The target is a Rieske (2Fe-2S) protein, or possibly one domain of it, from a Candidatus Woesearchaeota archaeon. The binder is a nanobody of 121 residues. All structures and outcomes here are model predictions, untested by experiment.

Target sequence: MNFIEAASLSELRELKRKLVIIDKNRIALFFLDGKVYAISAVCPHKSGSLDEGYLDEEEIICPSHAFMFNVKTGFCLNHPGYSVRSYEVKIEGEKIFIGFE

Starting nanobody: QVQLVESGGGLVQAGGSLRLSCAASGFTFPIISEHWYRQAPGKEREWVAAILVRGGFTHYADSVKGRFTISRDNAKNTVYLQMNSLKPEDTAVYYCNVVTRDSSGEYYYYWGQGTQVTVSS

In silico complex, binder last:
């Protein structure tokens, strides 16, 4: 697994969420309960970026069509066939890394 | 044991209204969200509306937006679907669905038996 630097931990802690693009992968980062999670930001149904959604606890709601995703796993609660990829996250110092195969 | 009891279905003329209810009991894990789904004869089940229990956020399928309203009575642990301006295309069995999350993050889905809604032209 190859880890690629994606963001600053202090910045994400302040923003709570951020879109990053690595090798054309659009990835939504979330800071939740002292941890960082990463899922594909591409809402599979239509235009809309999950980093711009409504976050309630650990569920993010796509702004376009209210598809509801768990930010830890990418699982779609109300349309399971539309789940998105989750990414492994590593933190070293103040840097957030995302794992790729 | 978990129970979901749906009621309020029936026969109504186009343009009419119905209010569906789903009383929920027996859950051991927190309810995250509640949904209504429907299934017309010969079609796949489709999502209709959702409500998040904690924040009260609601959302609707495009086909029902502006006509249907989902709401929840927290004291009665009951979710409602107010259906206005009904069309023959709304004819279906309507299912209540409850989603819970356990302490390990696993989701569980509970379904009611369904209530028939028939809209005549």
């Amino acid at each position: 697994m190859n880890f690629i630097e994606a963001a600053s931990l202090s910045e994400l802690r302040e923003l709570k969420r951020k879109l990053v693009i690595i090798d054309k992968n659009r990835i939504a980062l979330f800071f939740l309960d002292g941890k960082v999670y990463a899922i594909s930001a591409v809402c599979p149904h239509k235009s809309g970026s999950l980093d711009e959604g409504y976050l309630d606890e650990e569920e993010i709601i796509c702004p376009s069509h209210a598809f509801m995703f768990n930010v830890k796993t990418g699982f779609c609660l109300n349309h399971p066939g539309y789940s998105v990829r989750s990414y492994e996250v590593k933190i070293e110092g103040e840097k957030i890394f995302i794992g790729f195969e | 044991q978990v129970q979901l009891v749906e009621s309020g279905g029936g026969l109504v003329q186009a343009g009419g209204s119905l209010r569906l209810s789903c009383a929920a009991s027996g859950f051991t894990f927190p309810i995250i969200s509640e949904h209504w789904y429907r299934q017309a004869p010969g079609k796949e089940r489709e999502w209709v509306a959702a409500i998040l229990v904690r924040g009260g956020f609601t959302h609707y399928a495009d086909s029902v937006k502006g006509r249907f309203t989902i709401s929840r009575d927290n004291a009665k642990n009951t979710v409602y679907l107010q259906m206005n301006s009904l069309k023959p295309e709304d004819t279906a069995v309507y299912y209540c669905n409850v989603v819970t999350r356990d302490s390990s993050g696993e989701y569980y889905y509970y379904w009611g038996q369904g209530t028939q809604v028939t809209v005549s032209s």

The target site spans strand residues Y54, D56, E58, E59, I61, A66, M68 and N70, and loop residues E57, S64, H65, F75, L77, N78 and H79. Numbering runs sequentially along each chain, without an antibody scheme. Every edit is in the nanobody, and each variant is compared with the parent sequence, the best design so far.

## Variant 1: L52F

L52 lies in CDR2 of the starting nanobody, which has no reliable modelled pose. What does L52F do to the predicted strength of the complex?

It strengthens it greatly, and the edit is kept. F52 rests against target E59 and M68, where its broad ring probably helps anchor the loop.

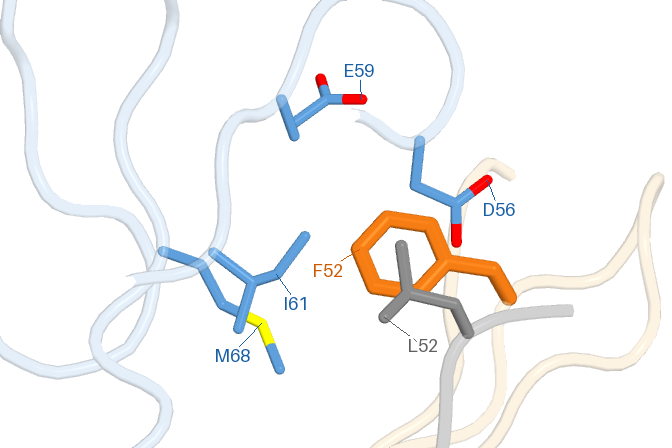
L52F is shown with target D56, E59, I61 and M68, with the old side chain gray, the new one orange and target residues blue. Each close-up shows one of several predicted models, with close polar atoms joined by dashes; the text counts only contacts that most of the models share.

## Variant 2: H35V, A50V, Y109F

H35 (CDR1) and A50 (CDR2) touch target M68, while Y109 (CDR3) touches target F75 and L77 and hydrogen-bonds to the L77 backbone. Is the H35V, A50V, Y109F variant predicted to bind more strongly or more weakly?

Much more weakly, with no dependable pose. Branched valines may fit poorly around M68, and phenylalanine cannot make the hydrogen bond, but these effects cannot be separated here.

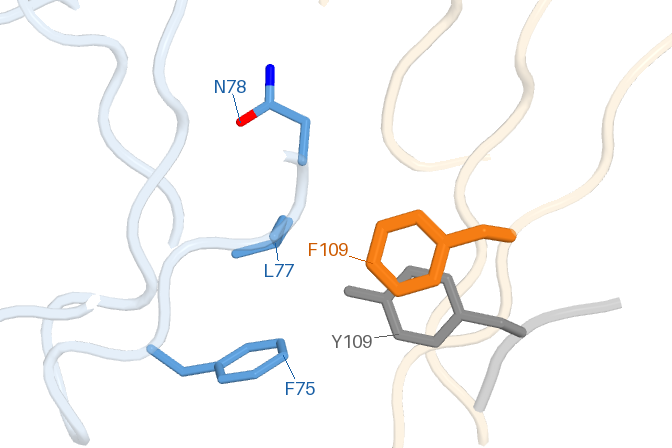
Y109F is shown with target F75, L77 and N78.

## Variant 3: G55R, T100V, Y109F

Neither G55 (CDR2) nor T100 (CDR3) keeps a target contact; Y109 holds target F75 and L77. How does predicted binding respond to G55R, T100V and Y109F?

It is badly impaired. R55 reaches target D56, as does nanobody R54, while V100 finds no partner and F109 packs without the hydrogen bond. Nanobody W47 and H59 both leave target M68, which may outweigh the gains.

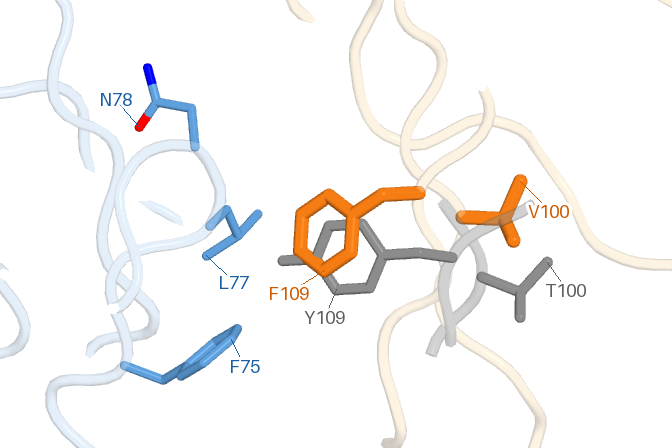
Y109F and T100V are shown with target F75, L77 and N78.

## Variant 4: R101G

R101 in CDR3 forms salt bridges with target E57, E58 and E59. Would R101G be expected to raise or lower binding?

Lower it sharply, and the pose becomes uncertain. Glycine offers no charge to this acidic stretch and may also loosen the loop.

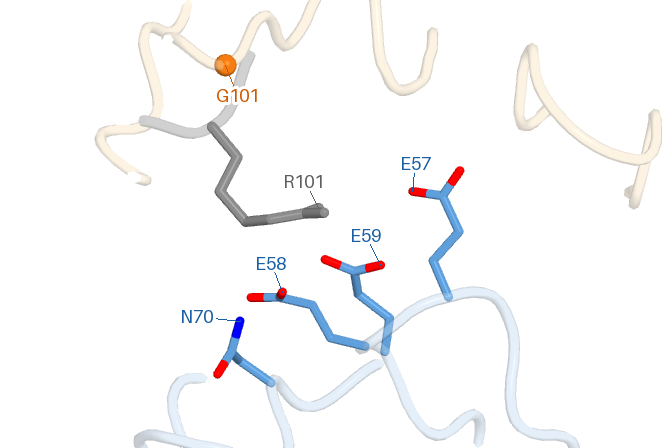
R101G, laid onto the parent's pose, is shown with target E57, E58, E59 and N70.

## Variant 5: Y109F

Y109 lies against target F75 and L77, its hydroxyl bonded to the L77 backbone. What does Y109F alone do to the modelled complex?

It weakens it greatly, leaving no settled pose. Only the hydroxyl is removed, so this parent sequence seems to depend on that hydrogen bond.

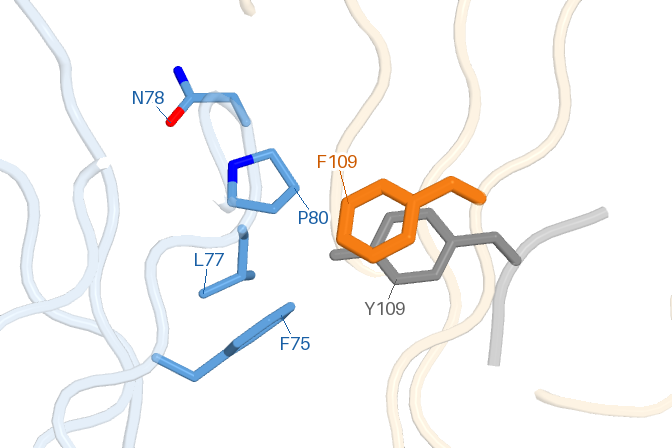
Y109F is shown with target F75, L77, N78 and P80.

## Variant 6: R54K, G55R, Y109F

R54 in CDR2 forms a salt bridge with target E57, G55 has no lasting contact, and Y109 bonds to target L77. Do R54K, G55R and Y109F make a stronger or weaker predicted binder?

A stronger one, and all three carry forward. K54 keeps the E57 bridge, though nanobody R101 loses its own. R55 meets target D56, and F109 touches only target F75. Extra positive charge beside the acidic stretch may offset the missing hydroxyl, but no single edit can take the credit.

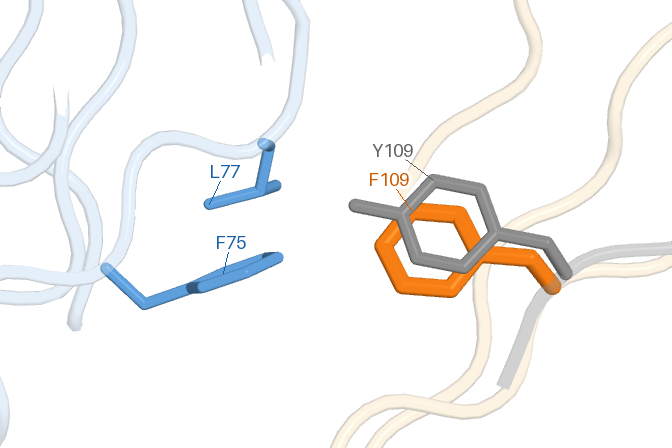
Y109F is shown with target F75 and L77.

## Variant 7: F57K

F57 in CDR2 leans on target Y54. How does F57K affect computed binding?

It improves it, and K57 joins the parent sequence. Lysine still packs against Y54, so the contacts do not explain the gain. Its charge may suit the acidic surroundings.

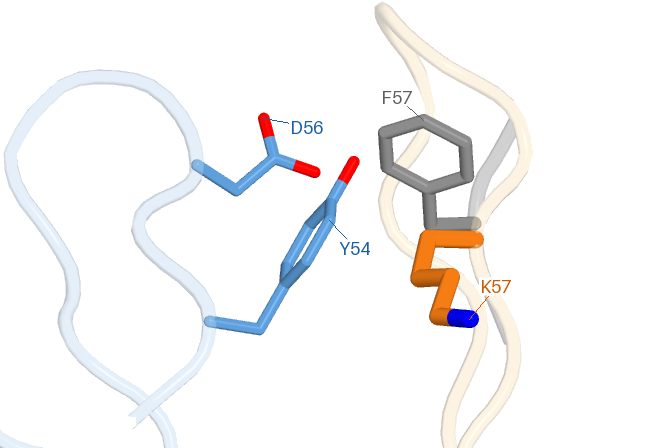
F57K is shown with target Y54 and D56.

## Variant 8: A50I

The small side chain of A50 touches target M68. Should A50I raise or lower predicted binding?

Lower it considerably. I50 still meets M68, but the pose shifts. Despite new contacts elsewhere, nanobody F52 loses target D56, I61 and M68. The added bulk probably pushes the nanobody out of its seat.

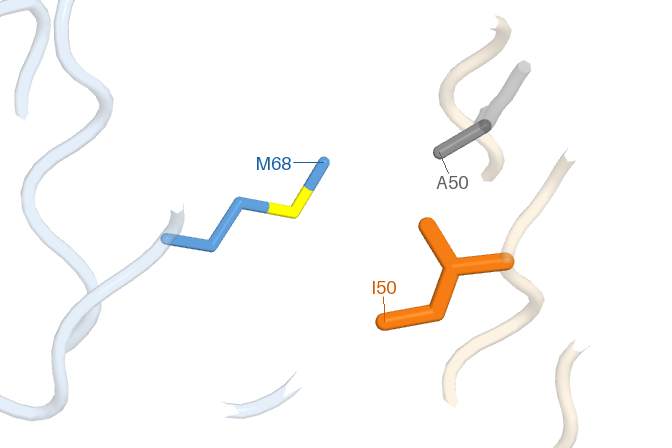
A50I is shown with target M68.

## Variant 9: Y107F

Y107 in CDR3 hydrogen-bonds to target E59 and N70 and packs against them and target F75 and L77. What does Y107F do to the predicted complex?

It weakens it severely, and no clear pose remains. The ring is retained, so the hydroxyl's hydrogen bonds appear to be crucial.

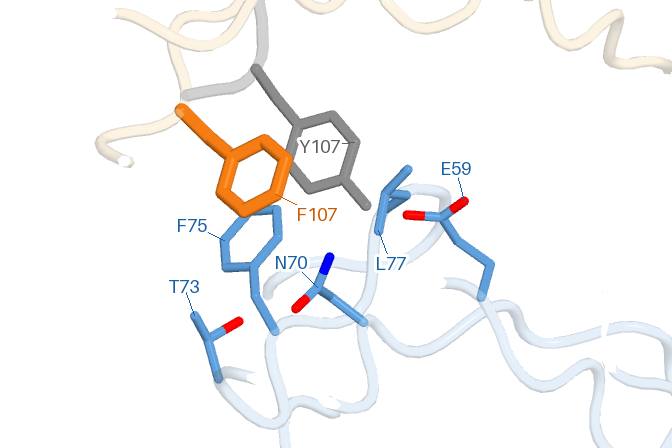
Y107F is shown with target E59, N70, T73, F75 and L77.

## Variant 10: R55Y

R55 now forms a salt bridge with target D56. Is the R55Y variant expected to be a stronger binder or a weaker one?

Neither; it is predicted to bind about equally, and R55 stays. Y55 only brushes target Y54 and D56, suggesting that this salt bridge is dispensable.

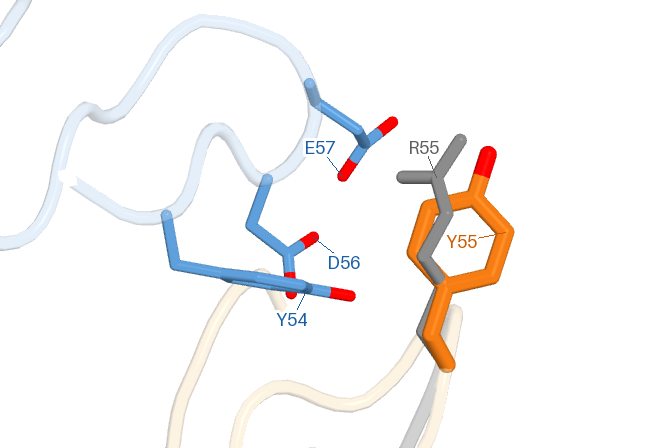
R55Y is shown with target Y54, D56 and E57.

## Variant 11: F52V, K54D, R55K

F52 covers target D56, E59, I61 and M68, while K54 and R55 pair with target E57 and D56 respectively. How does modelled binding fare with F52V, K54D and R55K?

It is heavily impaired, with no trustworthy pose. Valine covers less surface and aspartate should repel E57, so either could contribute.

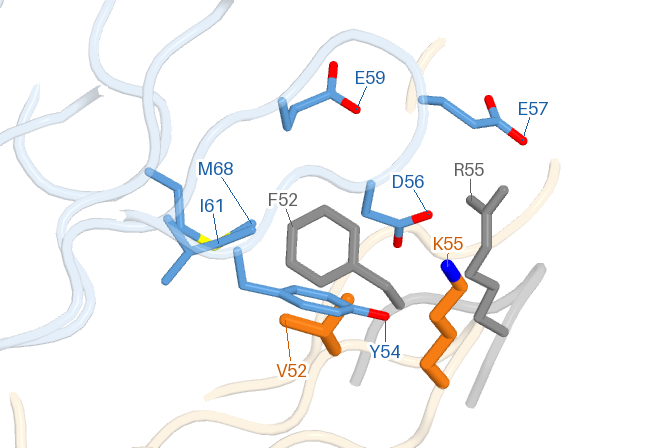
F52V and R55K are shown with target Y54, D56, E57, E59, I61 and M68.

## Variant 12: F52N, R55K, Y107G

F52 packs around target I61 and M68, R55 pairs with target D56, and Y107 bonds to target E59 and N70. Would F52N, R55K and Y107G be expected to raise or lower binding?

Lower it steeply, leaving the pose unresolved. Removing two well-connected rings is the likely cause, although the edits are not separated.

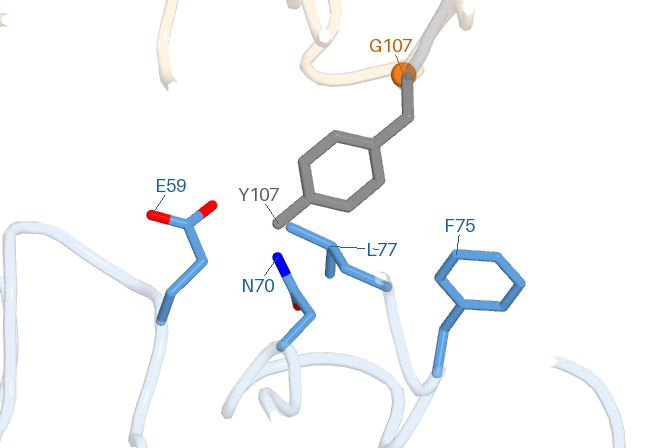
Y107G, laid onto the parent's pose, is shown with target E59, N70, F75 and L77.

## Variant 13: F52L, K57R, R101K

F52 spans target D56, E59, I61 and M68, K57 touches target Y54, and R101 bridges to target E58 and E59. What do F52L, K57R and R101K do to the complex's predicted strength?

They reduce it greatly. R57 and K101 keep their predecessors' contacts, but L52 trades target E59 for Y54, and nanobody W47 leaves target M68. That altered packing is a plausible cause, unproven by this variant.

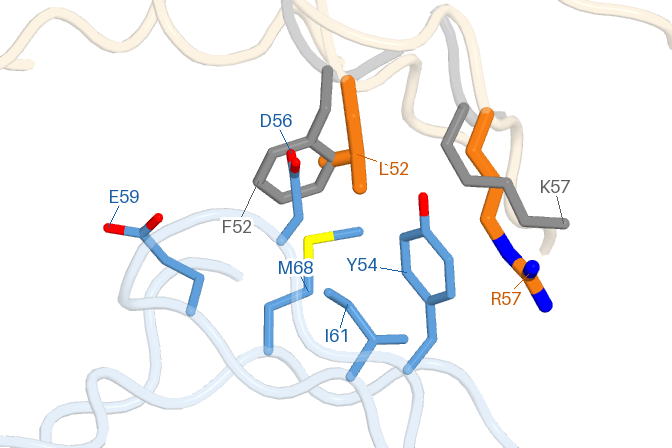
F52L and K57R are shown with target Y54, D56, E59, I61 and M68.

## Variant 14: H35K

H35 now only grazes target M68 and N78. Does H35K give a stronger or weaker predicted binder?

A much weaker one, without a reliable pose. Such light contacts explain little, but lysine may bury a charge with no acidic partner.

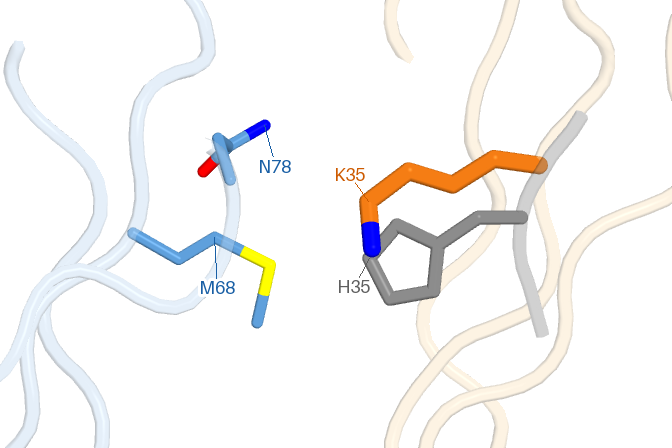
H35K is shown with target M68 and N78.

## Variant 15: F109Y

F109 rests on target F75. How does F109Y affect predicted binding?

It is essentially unchanged, so F109 remains. Y109 regains target L77 and the backbone hydrogen bond. The hydroxyl that mattered in variant 5 now seems optional, perhaps because the revised CDR2 holds the pose.

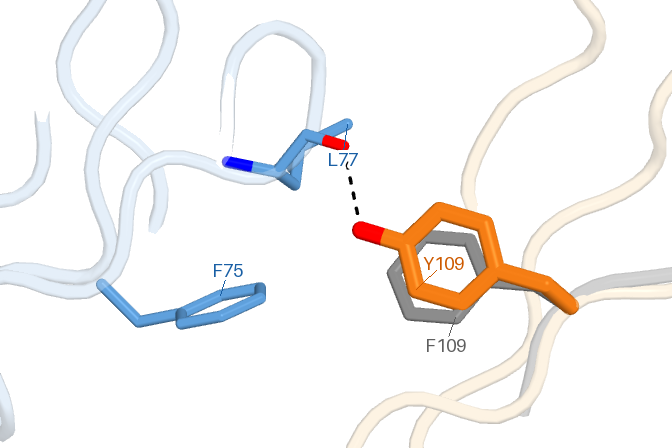
F109Y is shown with target F75 and L77.

## Variant 16: S33A, K54R, F109Y

S33 in CDR1 has no stable target contact, K54 pairs with target E57, and F109 touches target F75. Should S33A, K54R and F109Y raise or lower computed binding?

Lower it substantially. A33 makes no steady contact, R54 keeps the salt bridge, and Y109 bonds to target L77, so the contacts do not account for the loss. Since F109Y alone is neutral, suspicion falls on S33A, K54R or the combination.

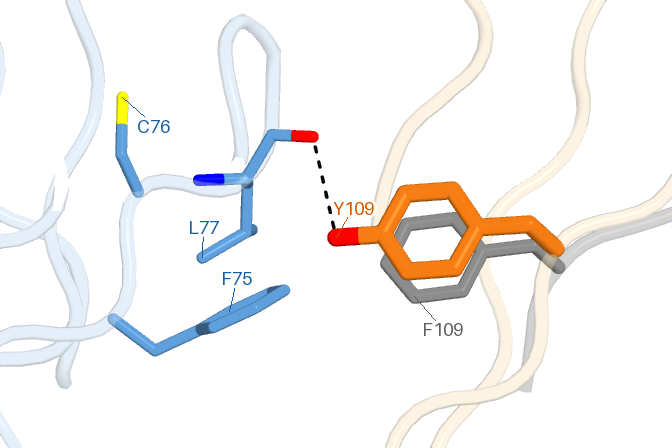
F109Y is shown with target F75, C76 and L77.

## Variant 17: F52L

F52 lies across target D56, E59, I61 and M68. What does F52L alone do to the modelled complex?

It weakens it greatly. As in variant 13, L52 swaps target E59 for Y54, and nanobody W47 loses target M68. Leucine is hydrophobic too, so the ring's size and flat shape probably matter.

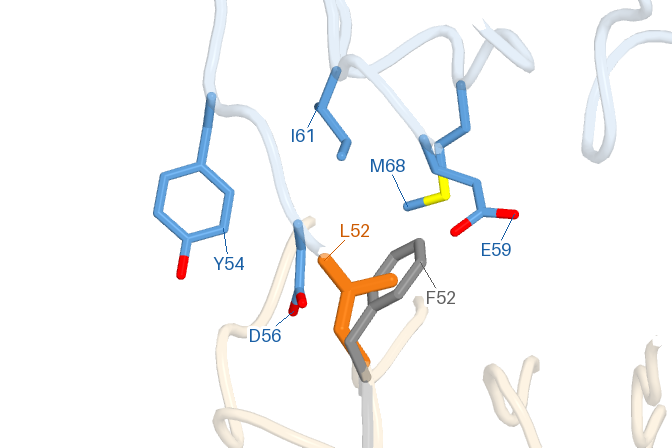
F52L is shown with target Y54, D56, E59, I61 and M68.

## Variant 18: H35N, A50W, H59T

H35 skims target M68 and N78, A50 touches M68, and H59 in CDR2 packs against target I61 and M68. Is the H35N, A50W, H59T variant predicted to be stronger or weaker?

Far weaker, with no convincing pose. Crowding by tryptophan would fit the A50I result, though either histidine edit may also contribute.

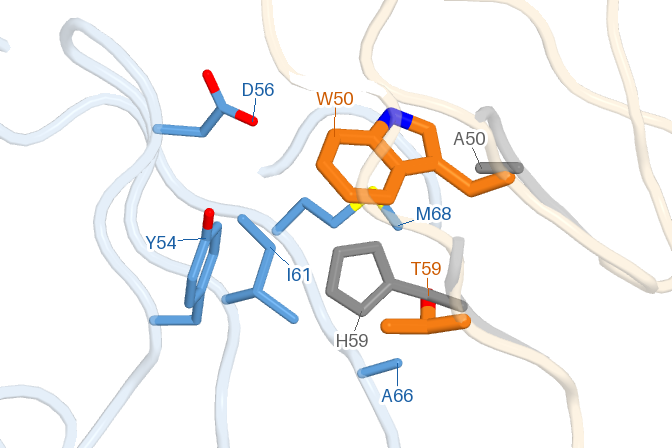
H59T and A50W, laid onto the parent's pose, are shown with target Y54, D56, I61, A66 and M68.

## Variant 19: V99W

V99 in CDR3 makes only slight contact with target L77. How does predicted binding respond to V99W?

It is greatly impaired, and the pose is no longer dependable. There is probably too little room for tryptophan.

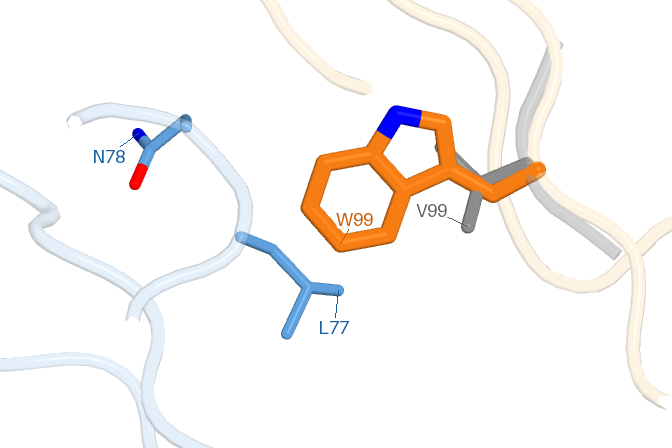
V99W, laid onto the parent's pose, is shown with target L77 and N78.

## The resulting design

The best design overall is variant 7, carrying L52F, R54K, G55R, F57K and Y109F. It has a confidently modelled interface and is predicted to bind far better than the starting nanobody.

Final sequence: QVQLVESGGGLVQAGGSLRLSCAASGFTFPIISEHWYRQAPGKEREWVAAIFVKRGKTHYADSVKGRFTISRDNAKNTVYLQMNSLKPEDTAVYYCNVVTRDSSGEYYFYWGQGTQVTVSS

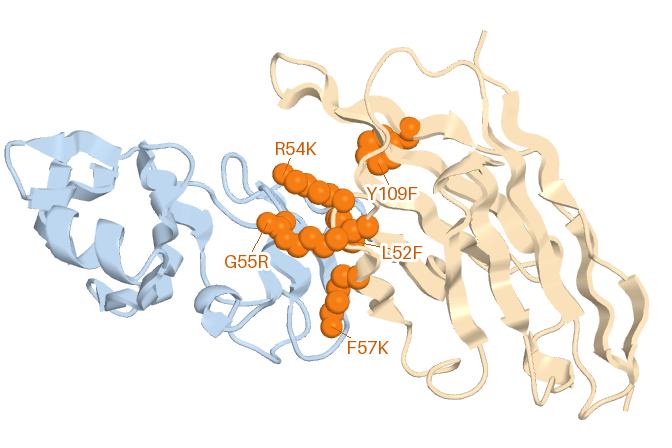
The whole final complex is shown with the target pale blue, the binder pale orange and side chains that differ from the start as orange spheres.

## What this target wants

The predictions favor close packing around target I61 and M68, with phenylalanine at nanobody position 52 and a small alanine at 50. Nanobody H59 and framework W47 complete that patch, while framework D62 hydrogen-bonds to target H65.

They also favor positive side chains near the acidic stretch from target D56 to E59: R101 and K54 form salt bridges, and K57 lies against target Y54. In CDR3, position 107 needs tyrosine, whose hydroxyl reaches target E59 and N70. In the final design, position 55 accepts arginine or tyrosine, and 109 accepts phenylalanine or tyrosine.

The predictions argue against adding bulk at nanobody positions 50 or 99, placing lysine at 35, shrinking F52, or stripping away the R101 side chain or the Y107 hydroxyl.